# Editing a minibinder against a MarR family regulator

The target is a DNA-binding transcriptional regulator of the MarR family.

Target sequence: MKRASATSKDLDRVVGECIAVRVRLINRVITGLYDEALRPHGLRVSQGNILVAVAHRGEARPAEVCRLLRIEKSTLSRDVELMKREGWLESEPPSGGRNQTIRVTPEGMKLLRKAQPAWEEAQAEAKRLIGETGVTALSQIAARLGLGRLAD

Starting minibinder: DEKEKLLDRIIDLFFRVKGKFNLDQKIYPYFFALMQAVNRNDDDSIEELKERVISELEEAKSKHGDGAEEAVEEIIKLIRKL

In silico complex, binder last:
Amino acid sequence: MKRASATSKDLDRVVGECIAVRVRLINRVITGLYDEALRPHGLRVSQGNILVAVAHRGEARPAEVCRLLRIEKSTLSRDVELMKREGWLESEPPSGGRNQTIRVTPEGMKLLRKAQPAWEEAQAEAKRLIGETGVTALSQIAARLGLGRLAD
Amino acid sequence: DEKEKLLDRIIDLFFRVKGKFNLDQKIYPYFFALMQAVNRNDDDSIEELKERVISELEEAKSKHGDGAEEAVEEIIKLIRKL
């Protein structure tokens, strides 16, 4: 069988040169650091991001959270249902739906406060792994892309 | 720890007051920031944020009269201890 050598080399070039692939792989490595640090709290970084976004606003509609975090509605819906089960979020109406309002609970707020040191430890490790130059470059790229802060 | 119990009590009362007074949504970033500042022992930020949160709570109290005044007074007393 002839492996199309051009096809294999094309794939290597795409992985080596493709910015989207690099960003995706970097994201997996970095979010893994946060997930591991947050694991004792039963919290994934994606859930923490949702908690912060909602807590900072007091309440939010699903569309607002999706815009802020740049995530799909189906992804948000799954995470919100899990977090409601944990007691960290609630919604009105309680059944949810596309017109629901998502609110942080007292337990969700307490979780965010208690998990803060683990989050900061993951942040420090991520900075060490990326390096000072890498952190600076990331910040400059975010600014050029007009990326807002989670709380803004 | 005594600080942890104080913070948990403040959070519980905040959500009780929120449910009764339909607080202005702008209080939430200040309250969230205050909790984070206390967690970090950032004294300058704590003092500034305490005043902003207390101001919003006092405004809510004046709008609703005596009916739910006790819970708002209690949370303000606890926040002043921060």

Nothing here rests on measurement; every structure and every effect on binding is predicted.

## Round 1: F15W and P29T

Is it true that F15W and P29T would leave binding unaffected? No, predicted binding drops. On the binder's first helix, W15 lies against the target's V104, T105, P106 and M109, just as F15 does, so the larger ring reaches nothing new. On the second helix, T29 still touches target H56 and adds a hydrogen bond to its backbone, but binder Y28 loses target R57, which may outweigh that gain. The starting design remains the current lead.

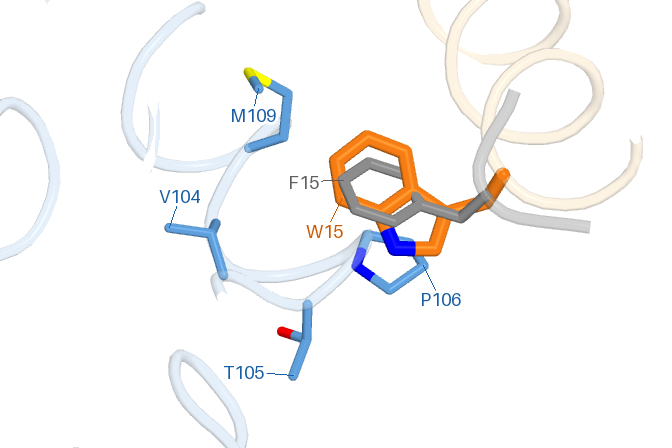
F15W beside target V104, T105, P106 and M109, with the old side chain gray, the new one orange and target residues blue. The close-ups each come from a single predicted structure, whose polar contacts are dashed; some don't hold up in repeat predictions, and the text doesn't count them.

## Round 2: I11V and R40L

What consequence do I11V and R40L have for binding? It is predicted to become far weaker, with no reliable placement of the binder. In the current lead, I11 nestles against the target's P106, M109 and K110, while R40 forms a salt bridge with target E120. Valine is a carbon shorter and leucine is uncharged, so either edit could be responsible.

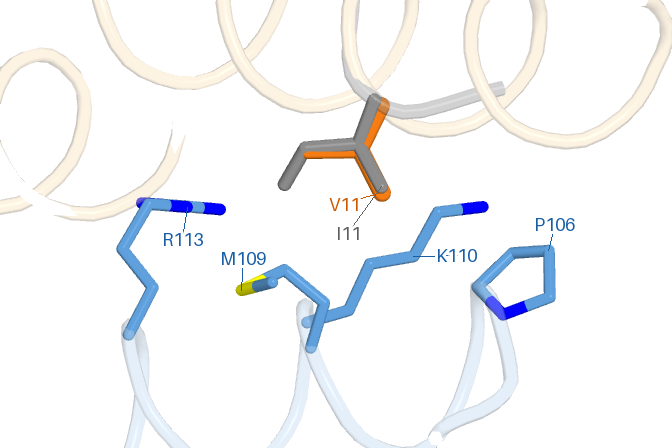
I11V, laid onto the earlier design's pose, with target P106, M109, K110 and R113.

## Round 3: F15M and R40W

What would you expect from F15M with R40W? Expect much weaker binding, probably, though the bound arrangement is uncertain. Methionine replaces the rigid ring beside target P106 with a flexible chain, and tryptophan cannot pair with target E120 as arginine does. The two effects cannot be separated.

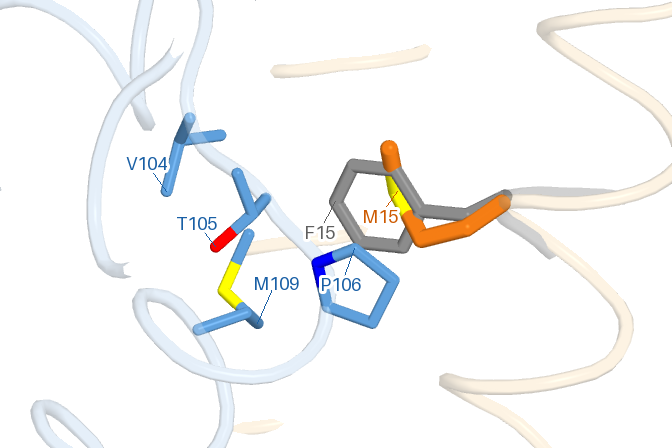
F15M, laid onto the earlier design's pose, with target V104, T105, P106 and M109.

## Round 4: I11Y and P29H

What happens to affinity when I11Y and P29H are introduced? Computed affinity falls sharply, and no trustworthy complex emerges. Tyrosine may be too bulky for the place I11 occupies among the target's P106, M109 and K110. Histidine might likewise crowd target H56, where the compact P29 rests.

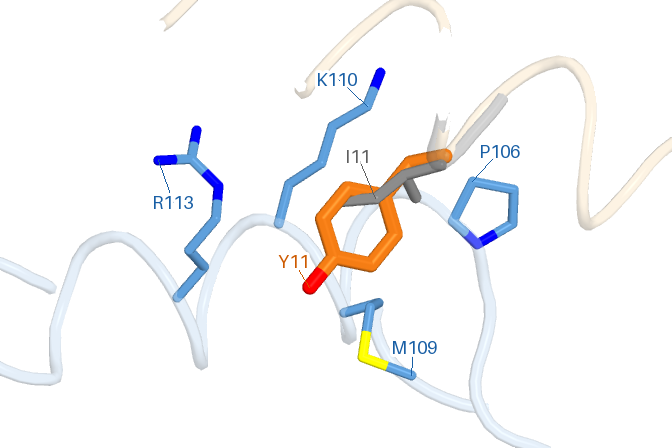
I11Y, laid onto the earlier design's pose, with target P106, M109, K110 and R113.

## Round 5: F32L and N39D

Would you class binding after F32L and N39D as increased, decreased or unchanged? Decreased, by prediction, with the binder's position in doubt. In the current lead, F32 covers a largely nonpolar target patch of V52, A55, H56, M109 and L112, which leucine may fill less well. Binder N39 hydrogen-bonds to the target's Q116 and R113 backbone, and aspartate lacks its ability to donate such bonds.

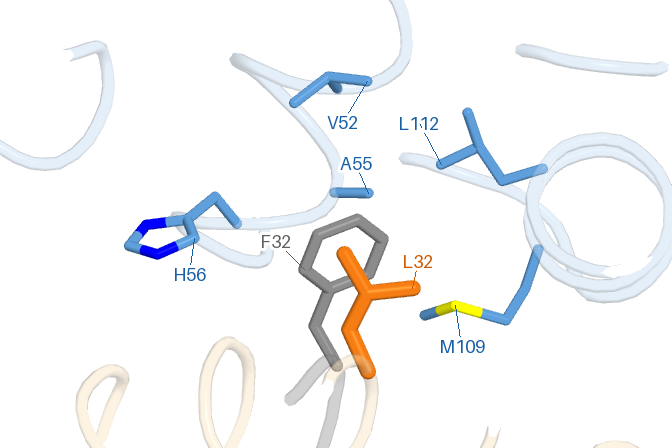
F32L with target V52, A55, H56, M109 and L112.

## Round 6: E4D and F15N

Gain, loss or no change from E4D and F15N? A large predicted loss, without a dependable structure to inspect. Aspartate keeps the charge of binder E4 but may be too short for its salt bridge to target R113. Asparagine offers much less nonpolar surface to the target's P106 and M109, although its share of the loss is unknown.

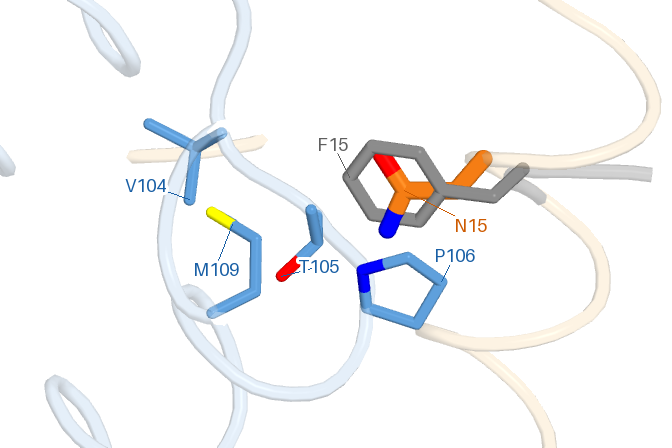
F15N with target V104, T105, P106 and M109.

## Round 7: Q25F and R40Y

Is it true that Q25F and R40Y would make no difference? No, modelled binding drops steeply, and the binder finds no convincing position. Its Q25, on the second helix, hydrogen-bonds to the backbone of target R57 and E59, which a phenylalanine side chain cannot do. Tyrosine at 40 also gives up the charge that pairs with target E120.

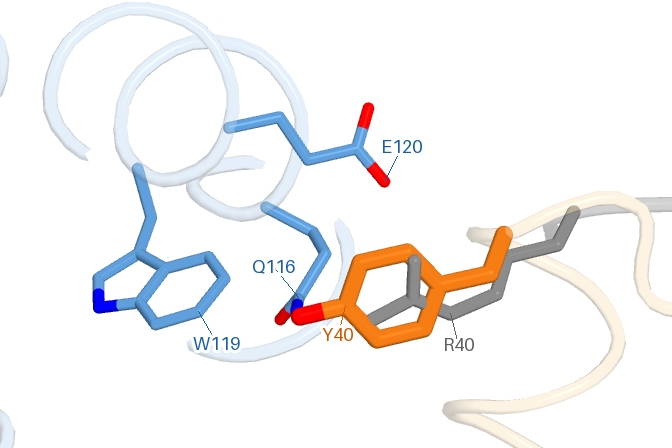
R40Y with target Q116, W119 and E120.

## Round 8: F15I and F32Y

What do F15I and F32Y do to binding? It becomes weaker in the prediction. Binder I15 touches only P106 on the target, losing V104, T105 and M109. Binder Y32 keeps target V52, H56 and L112 but loses A55 and M109, perhaps because its hydroxyl suits this greasy patch poorly. Both helices thus give up some contact with target M109.

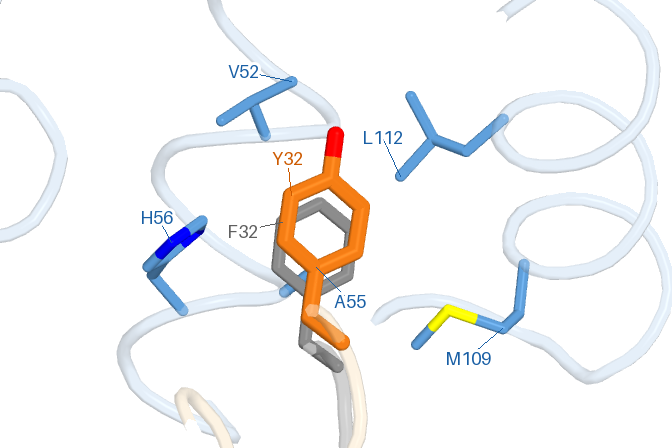
F32Y with target V52, A55, H56, M109 and L112.

## Round 9: Q25R and Q36M

What would you expect if Q25R and Q36M were applied? Expect stronger binding, probably. Binder R25 keeps the hydrogen bonds to the backbone of target R57 and E59, despite the positive charge of R57 nearby. Farther along the second helix, Q36 touches only target Q116, whereas M36 also lies against target R113 and hydrogen-bonds to Q116 through its own backbone. Methionine plausibly suits the hydrocarbon stems of these polar side chains.

Binder K18 also gains a hydrogen bond to the backbone of target G58. Neither edit can be credited alone, and both are carried forward in the current lead.

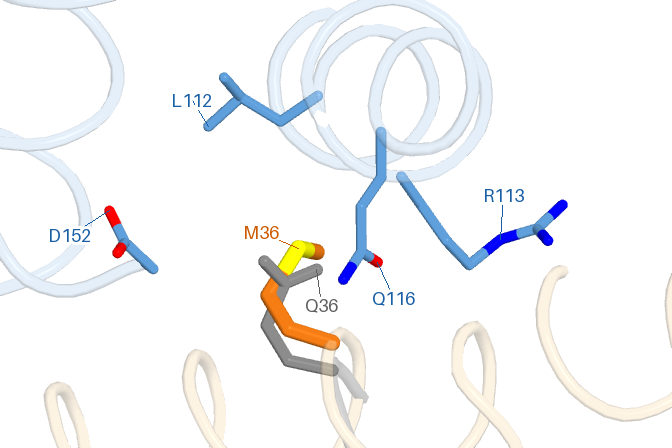
Q36M with target L112, R113, Q116 and D152.

## Round 10: Y28R and N39Y

What happens to affinity with Y28R and N39Y? Predicted affinity falls a long way, and the docking is unreliable. Binder Y28 rests on the target's R57 and G58, where an arginine could meet repulsion. Tyrosine at 39 is probably too long to reproduce the hydrogen bonds that asparagine makes with target R113 and Q116.

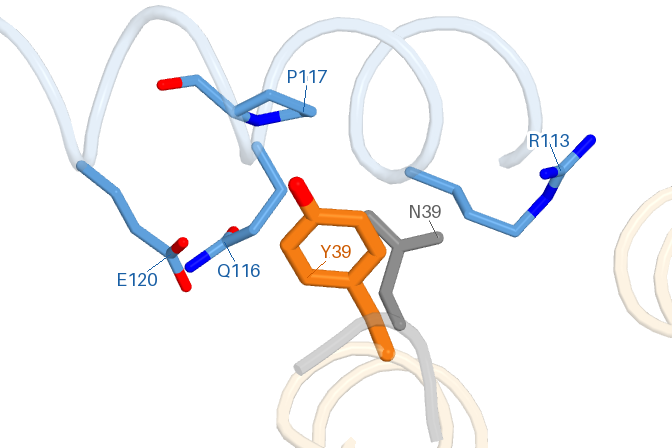
N39Y with target R113, Q116, P117 and E120.

## Round 11: D8A and F15Y

Is binding increased, decreased or unchanged by D8A and F15Y? Decreased, as computed. Binder D8 lies against target K110 and forms a salt bridge with R113, while A8 merely grazes K110. Binder Y15 keeps target P106 and M109 but loses V104 and T105. New contacts from binder M35 to target M109 and R113 apparently do not compensate.

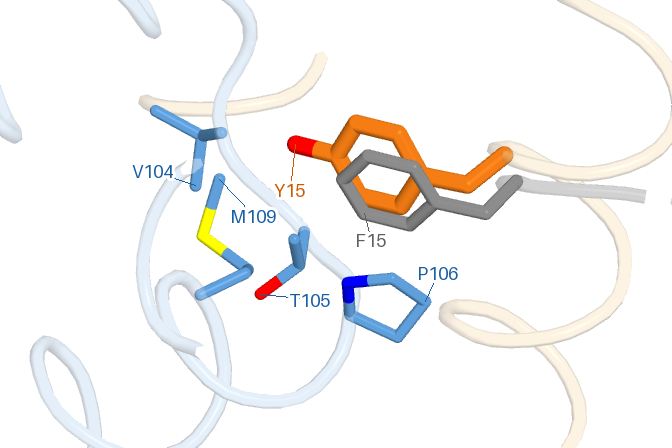
F15Y with target V104, T105, P106 and M109.

## Round 12: E4W and F32G

Gain, loss or no change from E4W and F32G? A heavy predicted loss, with no credible bound structure. Tryptophan cannot make the salt bridge from binder E4 to target R113. Glycine removes the ring that meets target V52 and M109 in the current lead, and it may also loosen the second helix.

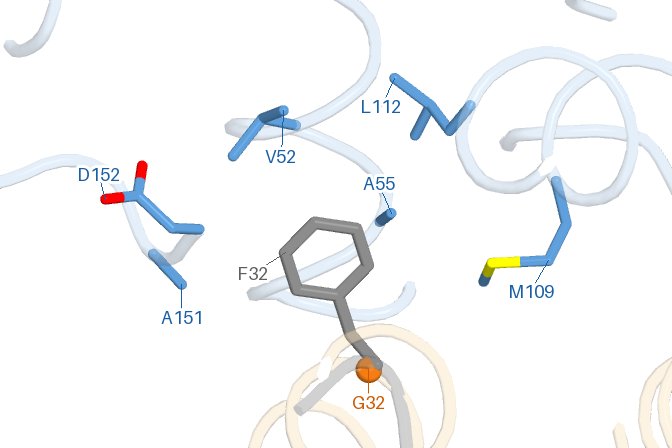
F32G, laid onto the earlier design's pose, with target residues including V52, A55, M109 and L112.

## Round 13: R25Q and N39D

Is it true that R25Q and N39D would leave binding as it is? No, it is predicted to drop greatly, and the pose is doubtful. R25Q restores a glutamine that bonds to the target's backbone in the starting design, so suspicion falls on N39D, as in round 5. Aspartate may disrupt the hydrogen bonds to target R113 and Q116, but neither round isolates it.

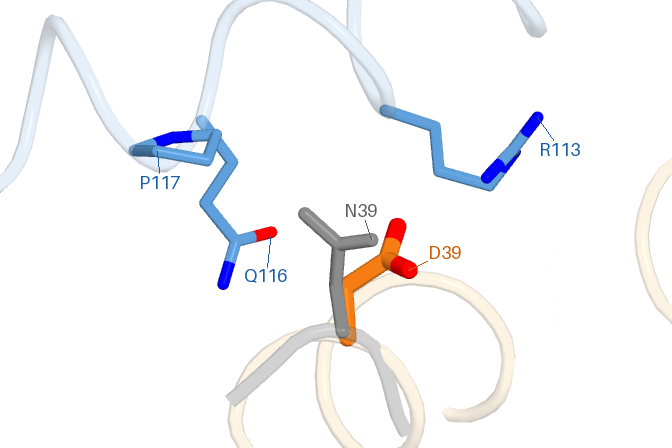
N39D with target R113, Q116 and P117.

## Round 14: D8G and R25M

What consequence follows from D8G and R25M? Modelled binding becomes far weaker. Binder G8 loses the salt bridge to target R113 and only brushes K110. Binder M25 touches target E59 but makes none of arginine's hydrogen bonds, and binder K18 loses its bond to target G58. Although binder F32 gains target A55, the lost polar links probably matter more.

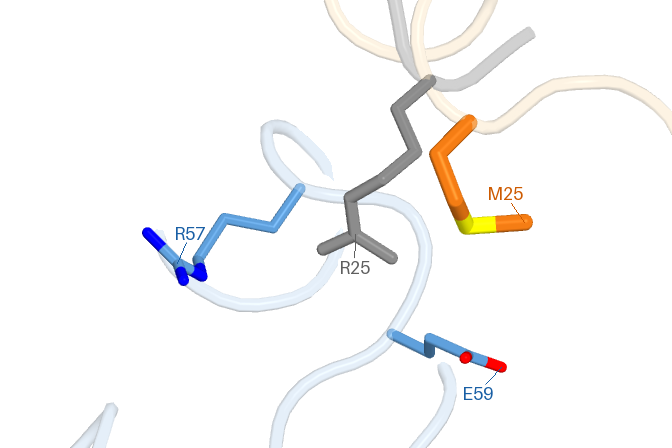
R25M with target R57 and E59.

## Round 15: F15H and R25E

What would you expect of F15H with R25E? Expect roughly unchanged binding. Of phenylalanine's target partners, H15 keeps only P106, but it adds a hydrogen bond to target E90. Binder E25 loses the backbone bonds and makes no lasting contact. The new bond may offset these losses, or the lost contacts may count for little. Neither edit is kept.

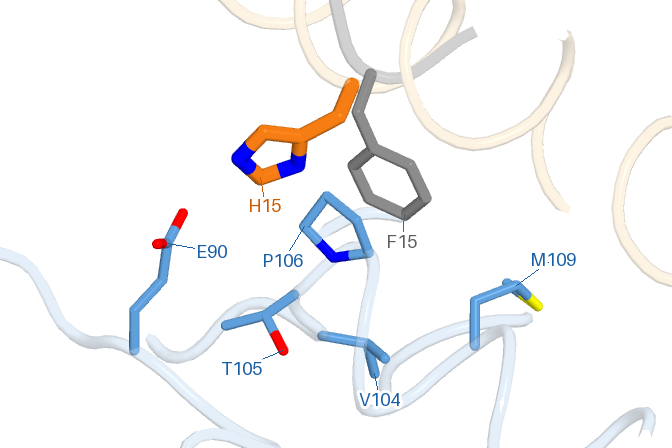
F15H with target E90, V104, T105, P106 and M109.

## Round 16: F15D and K18R

What happens to affinity when F15D and K18R are introduced? Predicted affinity rises greatly. Binder D15 packs only against target P106 and sits near the similarly charged E90. Binder R18 gives up lysine's hydrogen bond to target G58 and lies against target R103, still positive beside positive. Elsewhere, binder E4 gains packing with target R113, and binder F32 with target A55.

These contacts do not readily explain so large a gain. Arginines can stack their flat ends, and a nearby aspartate might ease their repulsion, but that is conjecture. Both edits join the current lead.

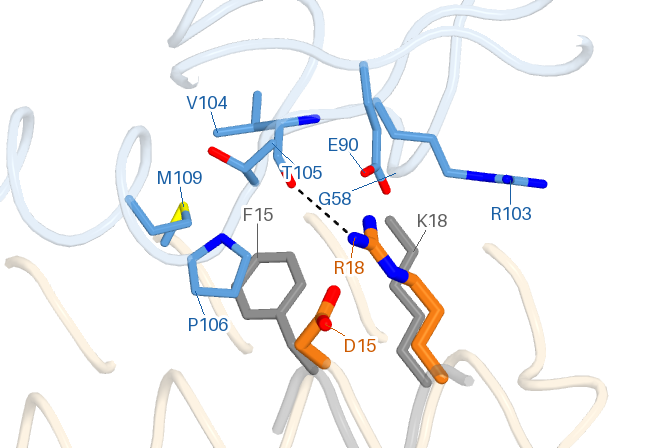
K18R and F15D with target G58, E90, R103, V104, T105, P106 and M109.

## Round 17: R18H and M36T

How would you class binding after R18H and M36T: increased, decreased or unchanged? Greatly decreased, by prediction. Binder H18 touches target R103 and G58, while the short T36 keeps target Q116 but loses R113. Binder N39 also stops packing against that arginine, and binder F32 trades target M109 for H56 and L112. A new salt bridge from binder D15 to target R103 does not rescue the design, which hints that packing around R113 matters.

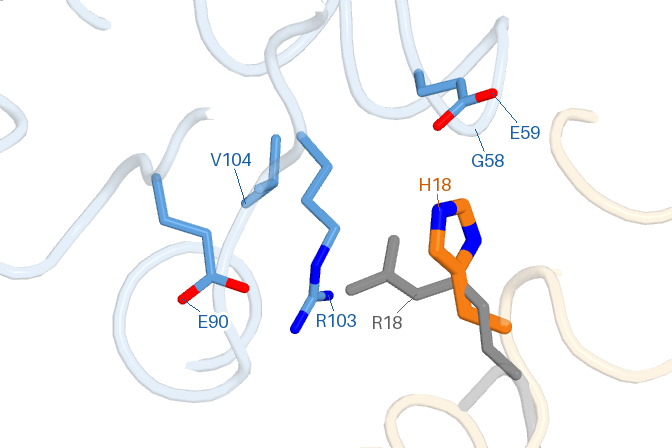
R18H with target G58, E59, E90, R103 and V104.

## Round 18: L7F and R40I

Gain, loss or no change from L7F and R40I? A predicted loss. Binder F7 rests on target R113 as leucine does, and I40, like R40 in the current lead, scarcely reaches target Q116 and E120. The cost may be indirect: binder F32 loses target M109 and binder M36 loses target R113, although binder M35 picks up both and N39 gains packing with target Q116.

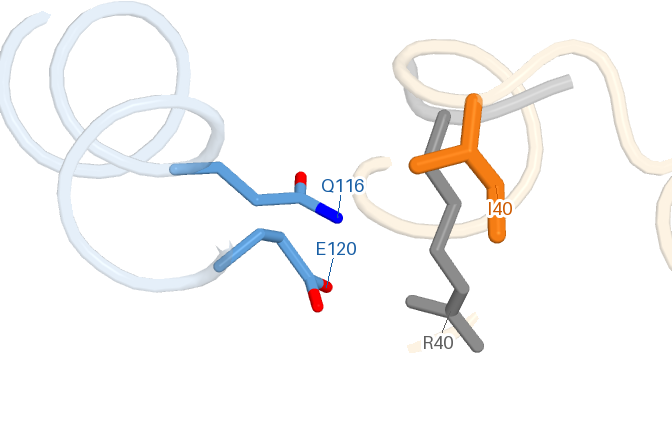
R40I with target Q116 and E120.

## Round 19: L7Q and R40I

Is it true that L7Q and R40I would leave binding unaffected? No, computed binding drops. Binder Q7 replaces packing against target R113 with a hydrogen bond, and I40 now lies against target Q116. Binder M36 loses its hold on both residues, a possible cause that added contacts from binder F32 and M35 do not offset. R40I is shared with round 18, but its own effect remains unknown.

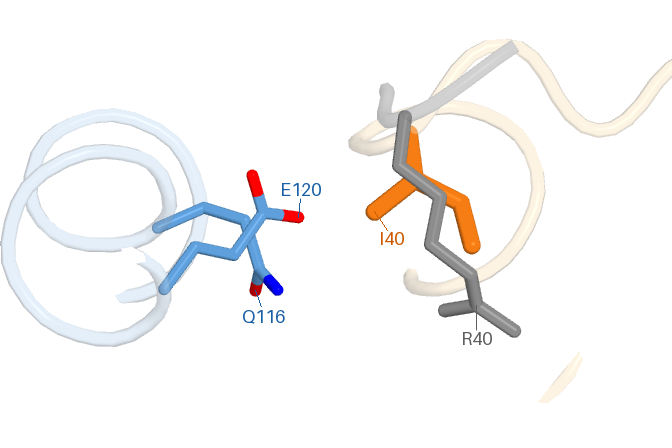
R40I beside target Q116 and E120.

## What this target wants from a binder

The best design overall comes from round 16. It carries F15D, K18R, Q25R and Q36M, and is predicted to bind far better than the start.

Final sequence: DEKEKLLDRIIDLFDRVRGKFNLDRKIYPYFFALMMAVNRNDDDSIEELKERVISELEEAKSKHGDGAEEAVEEIIKLIRKL

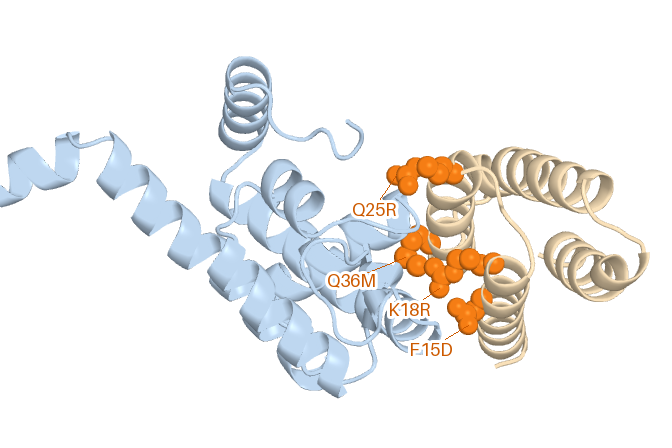
The whole final complex, with the target pale blue, the binder pale orange and side chains that differ from the start as orange spheres.

The predictions favor a nonpolar center, with binder I11 against target P106, M109 and K110, and binder F32 against target V52, A55 and M109. Beside it, they favor acidic side chains at binder positions 4, 8 and 12, pairing with the target's K110 and R113. Binder L7, M36 and N39 also surround R113, with the long methionine and the small amide reaching target Q116 as well. The binder's aromatic Y28 and compact P29 cover target H56 to G58.

Binder position 15 need not be hydrophobic, since aspartate is favored there together with R18. Arginine at 25 is favored together with M36, though its hydrogen bonds are absent from the final model. Binder R40 ends up barely involved, yet every pair of edits that replaces it fares worse.

The predictions argue against resizing binder I11 or F32, replacing L7 or the N39 amide, removing the acids at 4 and 8, and shortening M36. Because every edit comes paired with another, each of these preferences is an inference from combinations.